Researcher: The target is a SnoaL-like domain-containing protein from Cyanobacteriota, possibly a single domain of it: MSKIDLVKKAFELVEANNVDDYIKGFTEDAIYKISNLDPVIGPAAIKEFAAPIMDNFTSVTHDIKNMWEQGDIVFAEMIVVYNRKDGKSFDIPALDIIEFEGDKVKKLQSFIDVSPIFA

The starting binder is this nanobody: QVQLVESGGGLVRPGGSLRLSCAASGSIHVILVMGWYRQAPGKQRELVARIRGIIVTDYADSVKGRFTISRDNAKNAVYLQMNSLKPEDTAVYYCNARIYSRSIRDYWGQGTQVTVSS

Modelled complex:
Amino acid sequence: MSKIDLVKKAFELVEANNVDDYIKGFTEDAIYKISNLDPVIGPAAIKEFAAPIMDNFTSVTHDIKNMWEQGDIVFAEMIVVYNRKDGKSFDIPALDIIEFEGDKVKKLQSFIDVSPIFA
Amino acid sequence: QVQLVESGGGLVRPGGSLRLSCAASGSIHVILVMGWYRQAPGKQRELVARIRGIIVTDYADSVKGRFTISRDNAKNAVYLQMNSLKPEDTAVYYCNARIYSRSIRDYWGQGTQVTVSS
Repeated sequence: MSKIDLVKKAFELVEANNVDDYIKGFTEDAIYKISNLDPVIGPAAIKEFAAPIMDNFTSVTHDIKNMWEQGDIVFAEMIVVYNRKDGKSFDIPALDIIEFEGDKVKKLQSFIDVSPIFA
Repeated sequence: QVQLVESGGGLVRPGGSLRLSCAASGSIHVILVMGWYRQAPGKQRELVARIRGIIVTDYADSVKGRFTISRDNAKNAVYLQMNSLKPEDTAVYYCNARIYSRSIRDYWGQGTQVTVSS
């Protein structure tokens, strides 16, 4: 399975709101870096960060525009579509840079402005 | 450093209303969960109401239909509108938040007394 395929599978887990299986794809010391926030370290912290937020959406989908694989690094350019449970919708441009150690994510850095989903 | 400041407690008669406020201040990146717990004398602290993430709410069964939690995201504040108050609602009410700043941590306010008595 290519690293691009692993990233697509990870996006499908997010879209299914399957946080428990999603975090299994990270190394124990994985770095989860969103925009200007300090990094979140490790699968347990990633779940504690993500789960309460994800519960607010009826769907989150990744409209993938381009993907590239260079060695152990995947780049994913996309529009992330957030449909919030109060009926508001947000289309947000994003670039993920994802570094693998074997078949697990060692670092995910997301260049995304999520501030609108909190309004 | 994050501080939670509660206000709005007091003495009311049964059937009355109160509105509690809690504001978070300090180095806040993301508020993950925010809400209210209460503790009556001799009892364990129990969840009253909370907002998880942005808009998802949980209520204790004993307060459903009487209490309403709301949030002002711009002010990092949460409010508890308490209607149809009963003597069994008498407790110290604590604001609680799980906040990401440099790490994910739980914070508690100092509490505000609510007394429902004739």

Where do they meet?

Modeller: The site includes the target's loop residues L37 to V40, a helical stretch bearing E48, F49, P52, I53, D55 and N56, the adjoining F57, R84 to D86, and I117 and F118 near the C-terminus. Numbering is sequential along each chain, with no antibody scheme. Every structure and outcome here is computed, and nothing is measured.

Researcher: Every change is to the binder, and each step is compared with the current lead, initially the starting design. What does L32M in CDR1 do?

Modeller: L32M is predicted to bind more weakly. Leucine rests against the target's F49 and I53, while the methionine variant has no reliable placement. A flexible, unbranched chain may fit that hydrophobic patch less well.

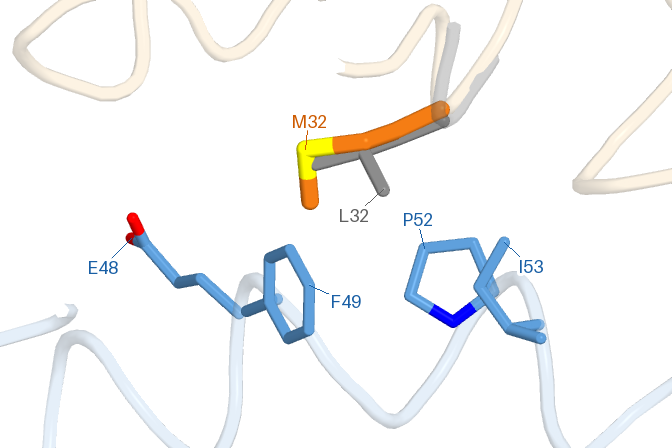
L32M beside the target's E48, F49, P52 and I53, with the old side chain gray, the new one orange and target residues blue. Here and below, any dashes link polar atoms that lie close in one sampled model; the discussion ignores those that don't recur across predictions.

Researcher: And R52K in CDR2?

Modeller: Computed binding is about the same, so the lead stays. Lysine keeps the backbone hydrogen bond to the target's N56 but loses arginine's salt bridge with D55. Elsewhere, binder R102 gains a salt bridge with target D38, which may compensate.

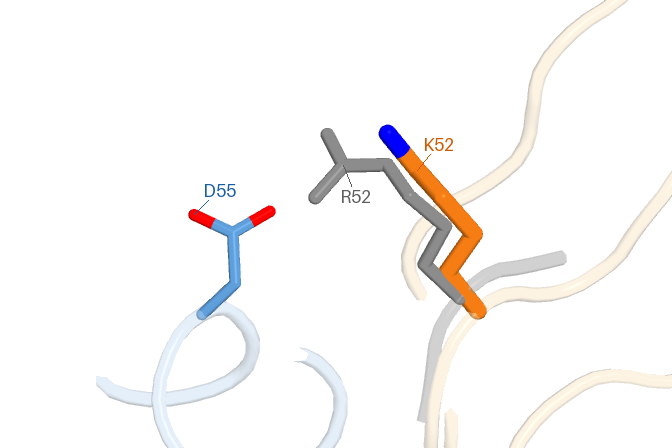
R52K with the target's D55.

Researcher: What about its neighbour, G53L?

Modeller: The calculation disfavors it. Glycine just grazes the target's P52, I53 and N56, and with leucine the complex becomes uncertain. There may be little room, or the loop may need glycine's backbone freedom.

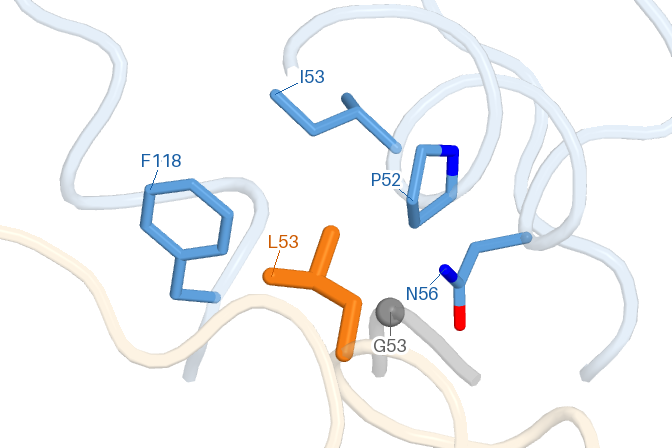
G53L near the target's P52, I53, N56 and F118.

Researcher: How does H29R in CDR1 fare?

Modeller: Predicted binding is essentially unchanged, and the lead stands. Histidine lies against the target's L37 and D38. Arginine keeps L37 and trades D38 for a hydrogen bond to the N36 backbone, apparently an even exchange.

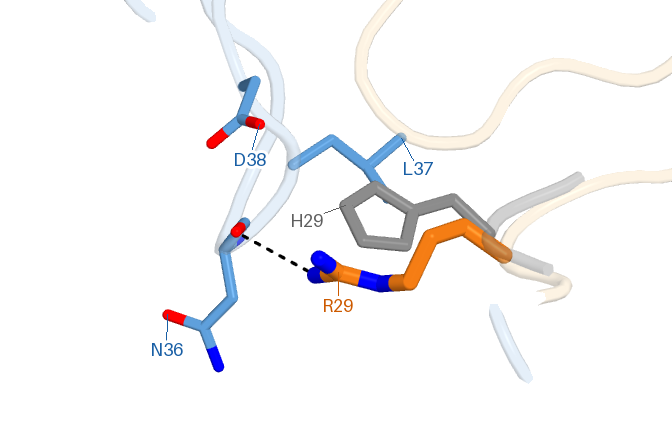
H29R beside the target's N36, L37 and D38.

Researcher: And the two together, H29R/G53L?

Modeller: The pair is much less likely to bind, by the model, and has no dependable arrangement on the target. The single changes point to G53L as the main liability, though the combination does worse than either.

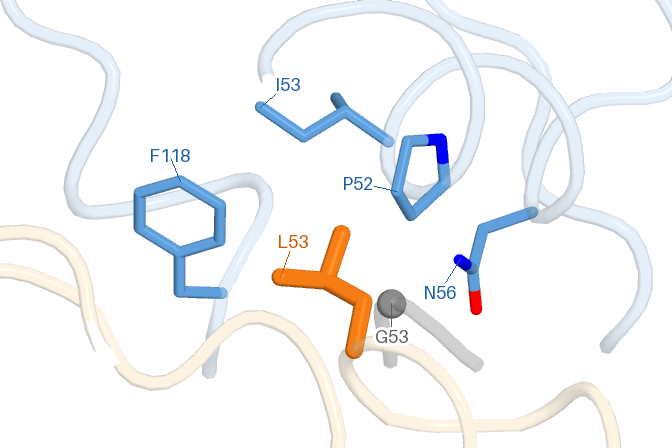
G53L from this pair, with the target's P52, I53, N56 and F118.

Researcher: What happens with I54D in CDR2?

Modeller: Computed binding goes down sharply. Isoleucine nestles among the target's N56, F57, R84, I117 and F118, with a backbone hydrogen bond to N56. The aspartate variant cannot be placed with confidence. Burying a charge in these largely hydrophobic surroundings is probably costly, even with R84 nearby.

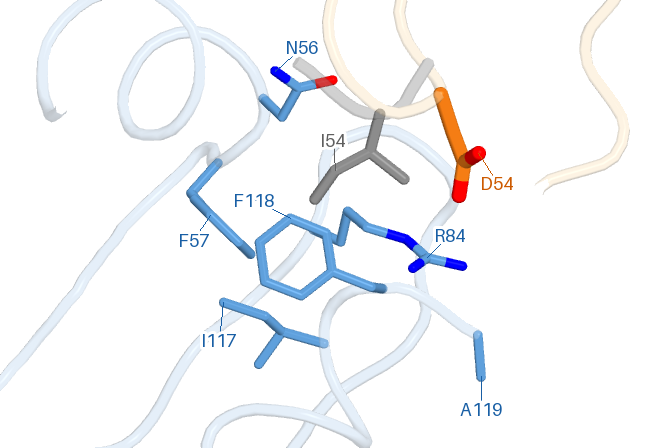
I54D laid onto the earlier pose, with the target's N56, F57, R84, I117, F118 and A119.

Researcher: What about V33Y in CDR1?

Modeller: V33Y is predicted to bind far more tightly and becomes the current lead. Valine hardly reaches the target's P52, whereas tyrosine sits against it, and binder L32 and R52 now meet that proline too. Aromatic rings pair well with proline, so snugger packing plausibly explains the gain, despite binder R71 coming near the similarly charged target R84.

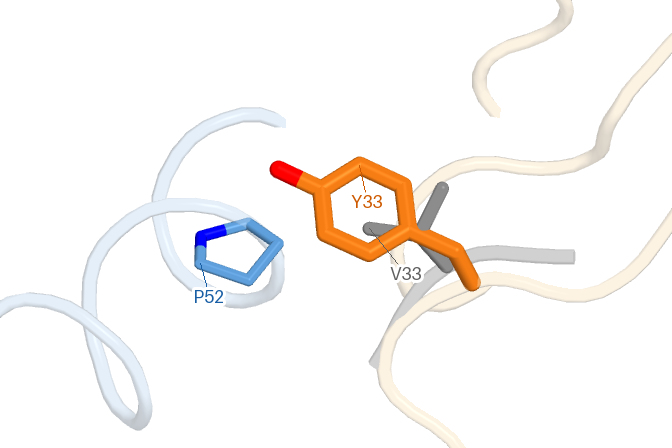
V33Y with the target's P52.

Researcher: On that lead, how does L32I/I55G do?

Modeller: It is strongly disfavored by the calculation. Binder L32 covers the target's F49, P52 and I53, while I55 in CDR2 lies along N56, R84, K85 and D86. The variant's position is unresolved. Altered branching at 32, the missing side chain at 55, or both could be responsible.

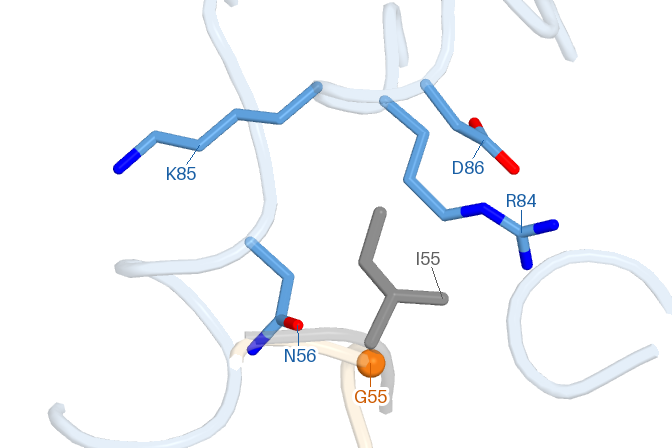
I55G laid onto the earlier pose, with the target's N56, R84, K85 and D86.

Researcher: And L32Y?

Modeller: Predicted binding is much weaker, with no trustworthy complex. Tyrosine may be too bulky for leucine's place against the target's F49, P52 and I53. Together with methionine, this suggests that shape matters here as well as hydrophobicity.

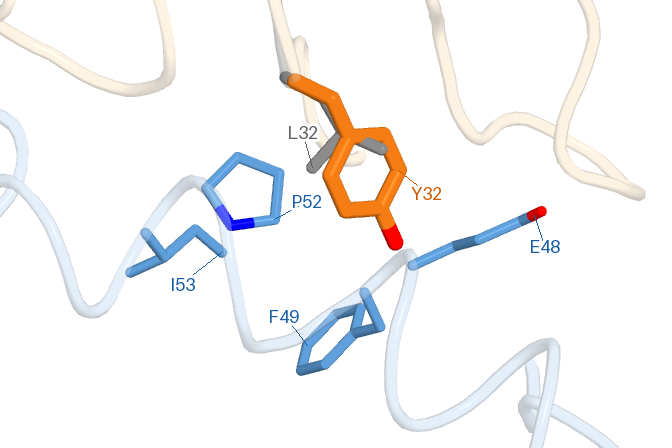
L32Y beside the target's E48, F49, P52 and I53.

Researcher: What does G53D do?

Modeller: It makes binding far less likely, by the model. Glycine skims the target's P52 and N56, and the aspartate variant finds no clear placement. As with leucine, adding a side chain may crowd the contact or strain the loop.

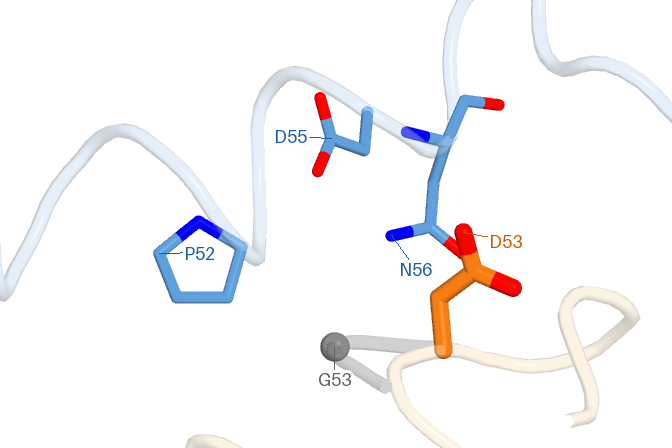
G53D laid onto the earlier pose, with the target's P52, D55 and N56.

Researcher: How about I54G?

Modeller: Computed binding drops steeply, and the pose is uncertain. Glycine has nothing to fill the space by the target's F57, I117 and F118, so isoleucine's packing appears to matter in itself.

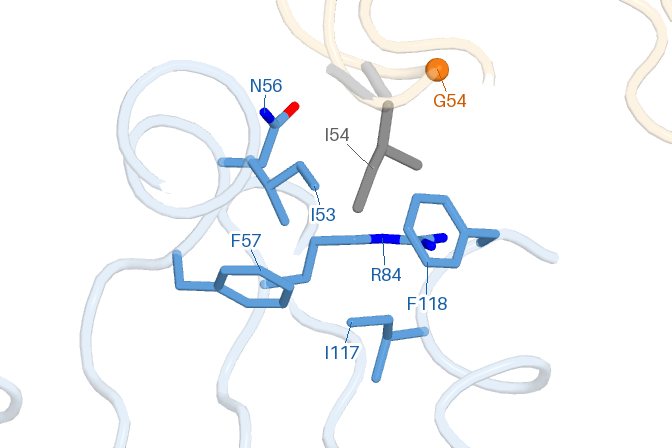
I54G laid onto the earlier pose, with the target's I53, N56, F57, R84, I117 and F118.

Researcher: And I55K?

Modeller: The calculation strongly disfavors it and gives no reliable structure. Isoleucine lies along the target's N56, R84, K85 and D86, with a backbone hydrogen bond to N56. Lysine might pack less well and be repelled by R84 and K85, despite the acidic D86.

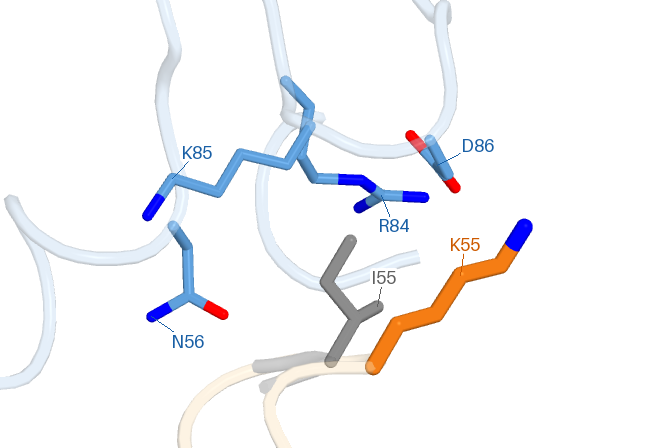
I55K laid onto the earlier pose, with the target's N56, R84, K85 and D86.

Researcher: What about Y100F/S101T in CDR3?

Modeller: The pair is predicted to bind more tightly and is carried forward with V33Y. Phenylalanine keeps tyrosine's contacts with the target's L37, D38, V40 and F49 but loses its hydrogen bonds to the D38 and P39 backbone. Threonine, like serine, only brushes D38, and binder V30 loses touch with L37. These contacts don't explain the gain, and neither change can be credited alone.

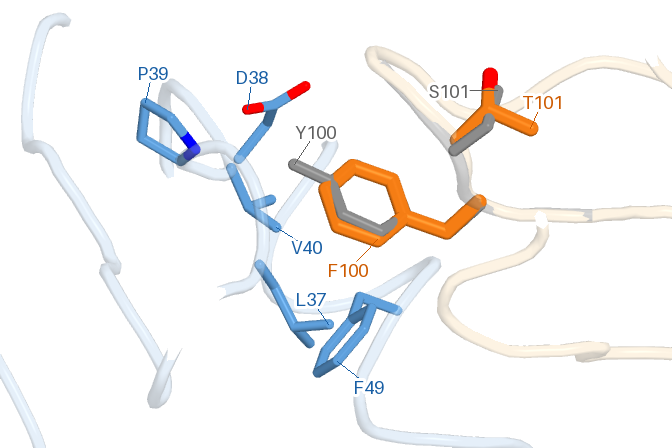
Y100F/S101T with the target's L37, D38, P39, V40 and F49.

Researcher: How does I54V fare?

Modeller: Computed binding goes down a great deal. Valine keeps the backbone hydrogen bond to the target's N56, but its packing shrinks to F118 alone. Binder R52 also leaves target P52, although V30 regains L37. One carbon shorter, valine probably underfills the pocket.

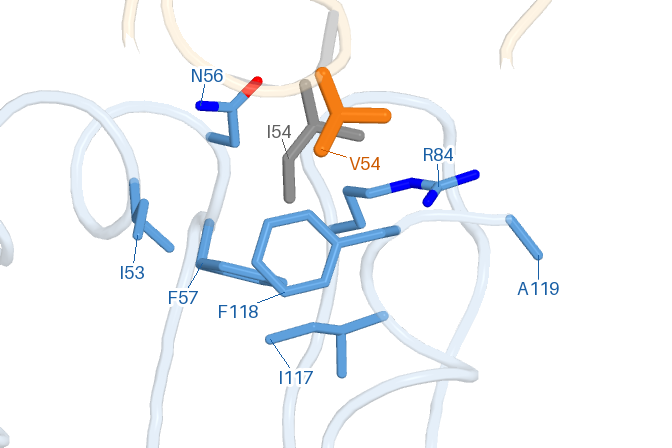
I54V among the target's I53, N56, F57, R84, I117, F118 and A119.

Researcher: And V56I/F100I?

Modeller: That variant is much less likely to bind, by the model. At binder position 56 in CDR2, isoleucine keeps valine's packing and backbone hydrogen bond with the target's N56. At 100, it retains F49 but loses L37, D38 and V40. The missing ring is the likelier cause, though neither change is isolated.

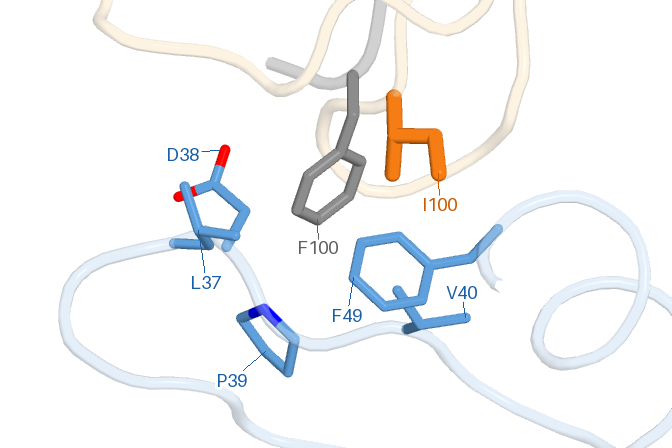
F100I with the target's L37, D38, P39, V40 and F49.

Researcher: What does I54L do?

Modeller: It is predicted to bind far more weakly. Leucine keeps the target's N56 and F118, including the backbone bond, but loses F57, R84 and I117. Binder R52 loses target P52, and a new salt bridge from binder R102 to D38 does not make up the deficit. Leucine and isoleucine are the same size, so branching seems to matter.

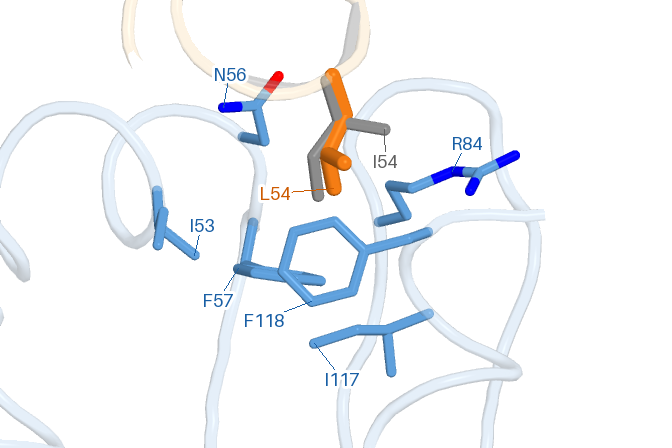
I54L among the target's I53, N56, F57, R84, I117 and F118.

Researcher: What about I54D/R98Y?

Modeller: The calculation heavily disfavors it, leaving the complex undefined. The pair removes isoleucine's pocket packing and the CDR3 arginine that forms a salt bridge with the target's E48. I54D is already damaging alone, so this says little about R98Y.

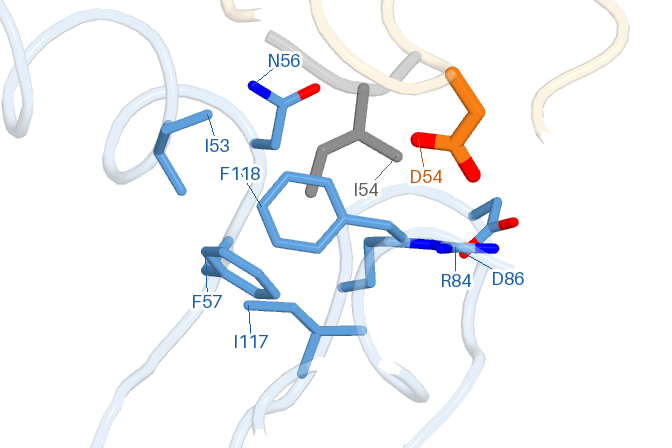
I54D laid onto the earlier pose, with the target's I53, N56, F57, R84, D86, I117 and F118.

Researcher: And H29E?

Modeller: Computed binding goes up, and H29E joins the current lead. Histidine by now rests only on the target's L37. Glutamate also reaches D38 and hydrogen bonds to its backbone, while binder V30 regains L37 and F100 gives it up. The added contacts may outweigh the repulsion between E29 and D38.

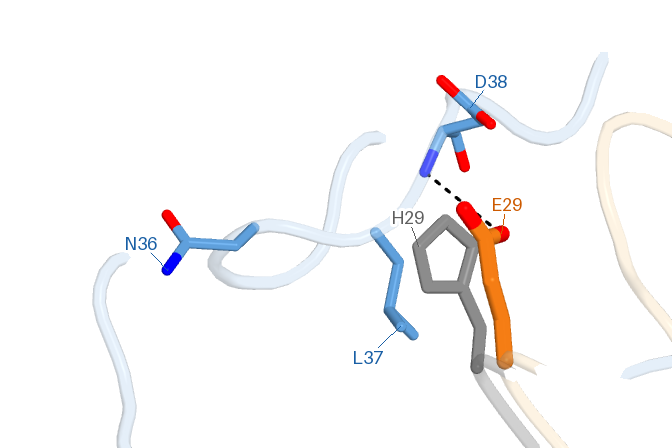
H29E beside the target's N36, L37 and D38.

Researcher: How does I54V do in this background?

Modeller: It is predicted to bind more weakly. Valine holds the backbone bond to the target's N56 and the F118 contact, but gives up packing with N56, F57 and I117. Binder R52 again loses target P52. The penalty is milder than before, but the pocket still looks underfilled.

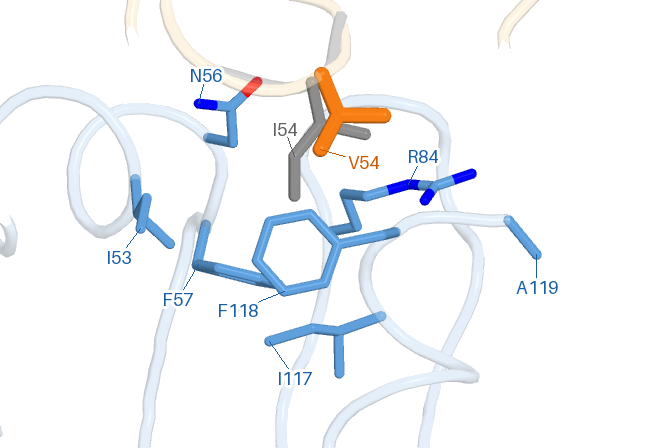
I54V with the target's I53, N56, F57, R84, I117, F118 and A119.

Researcher: Which design comes out best overall?

Modeller: H29E/V33Y/Y100F/S101T, which has a confidently modelled interface and is predicted to bind far more tightly than the start. Its sequence is: QVQLVESGGGLVRPGGSLRLSCAASGSIEVILYMGWYRQAPGKQRELVARIRGIIVTDYADSVKGRFTISRDNAKNAVYLQMNSLKPEDTAVYYCNARIFTRSIRDYWGQGTQVTVSS

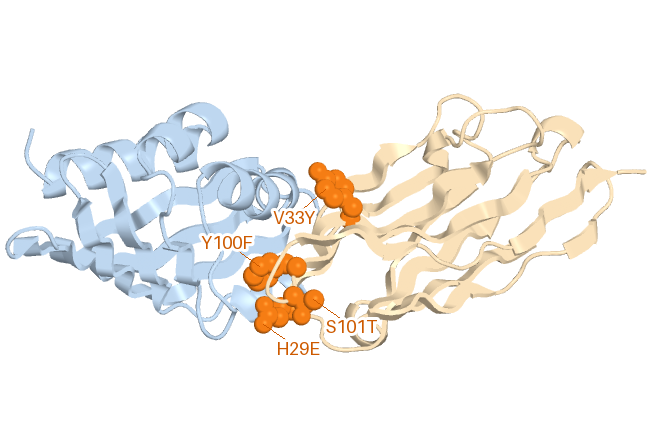
The whole final complex, with the target pale blue, the binder pale orange and side chains that differ from the start as orange spheres.

Researcher: So what does this target want from a binder?

Modeller: The predictions favor closely fitted hydrophobic side chains: isoleucine at binder position 54 against the target's F57, I117 and F118, leucine at 32 over F49, P52 and I53, and tyrosine at 33 on P52. They favor glycine at 53, isoleucine at 55 and, on evidence from paired changes only, an aromatic ring at 100 by V40 and F49.

Around this core, the modelled CDR2 makes backbone hydrogen bonds with the target's N56, and binder R52 and R98 pair with D55 and E48, though lysine is tolerated at 52. Position 29 accepts either charge, with glutamate favored.

The calculations argue against adding a side chain at 53, placing aspartate at 54 or lysine at 55, and reshaping 32 or 54, where even similar hydrophobic residues lower predicted binding.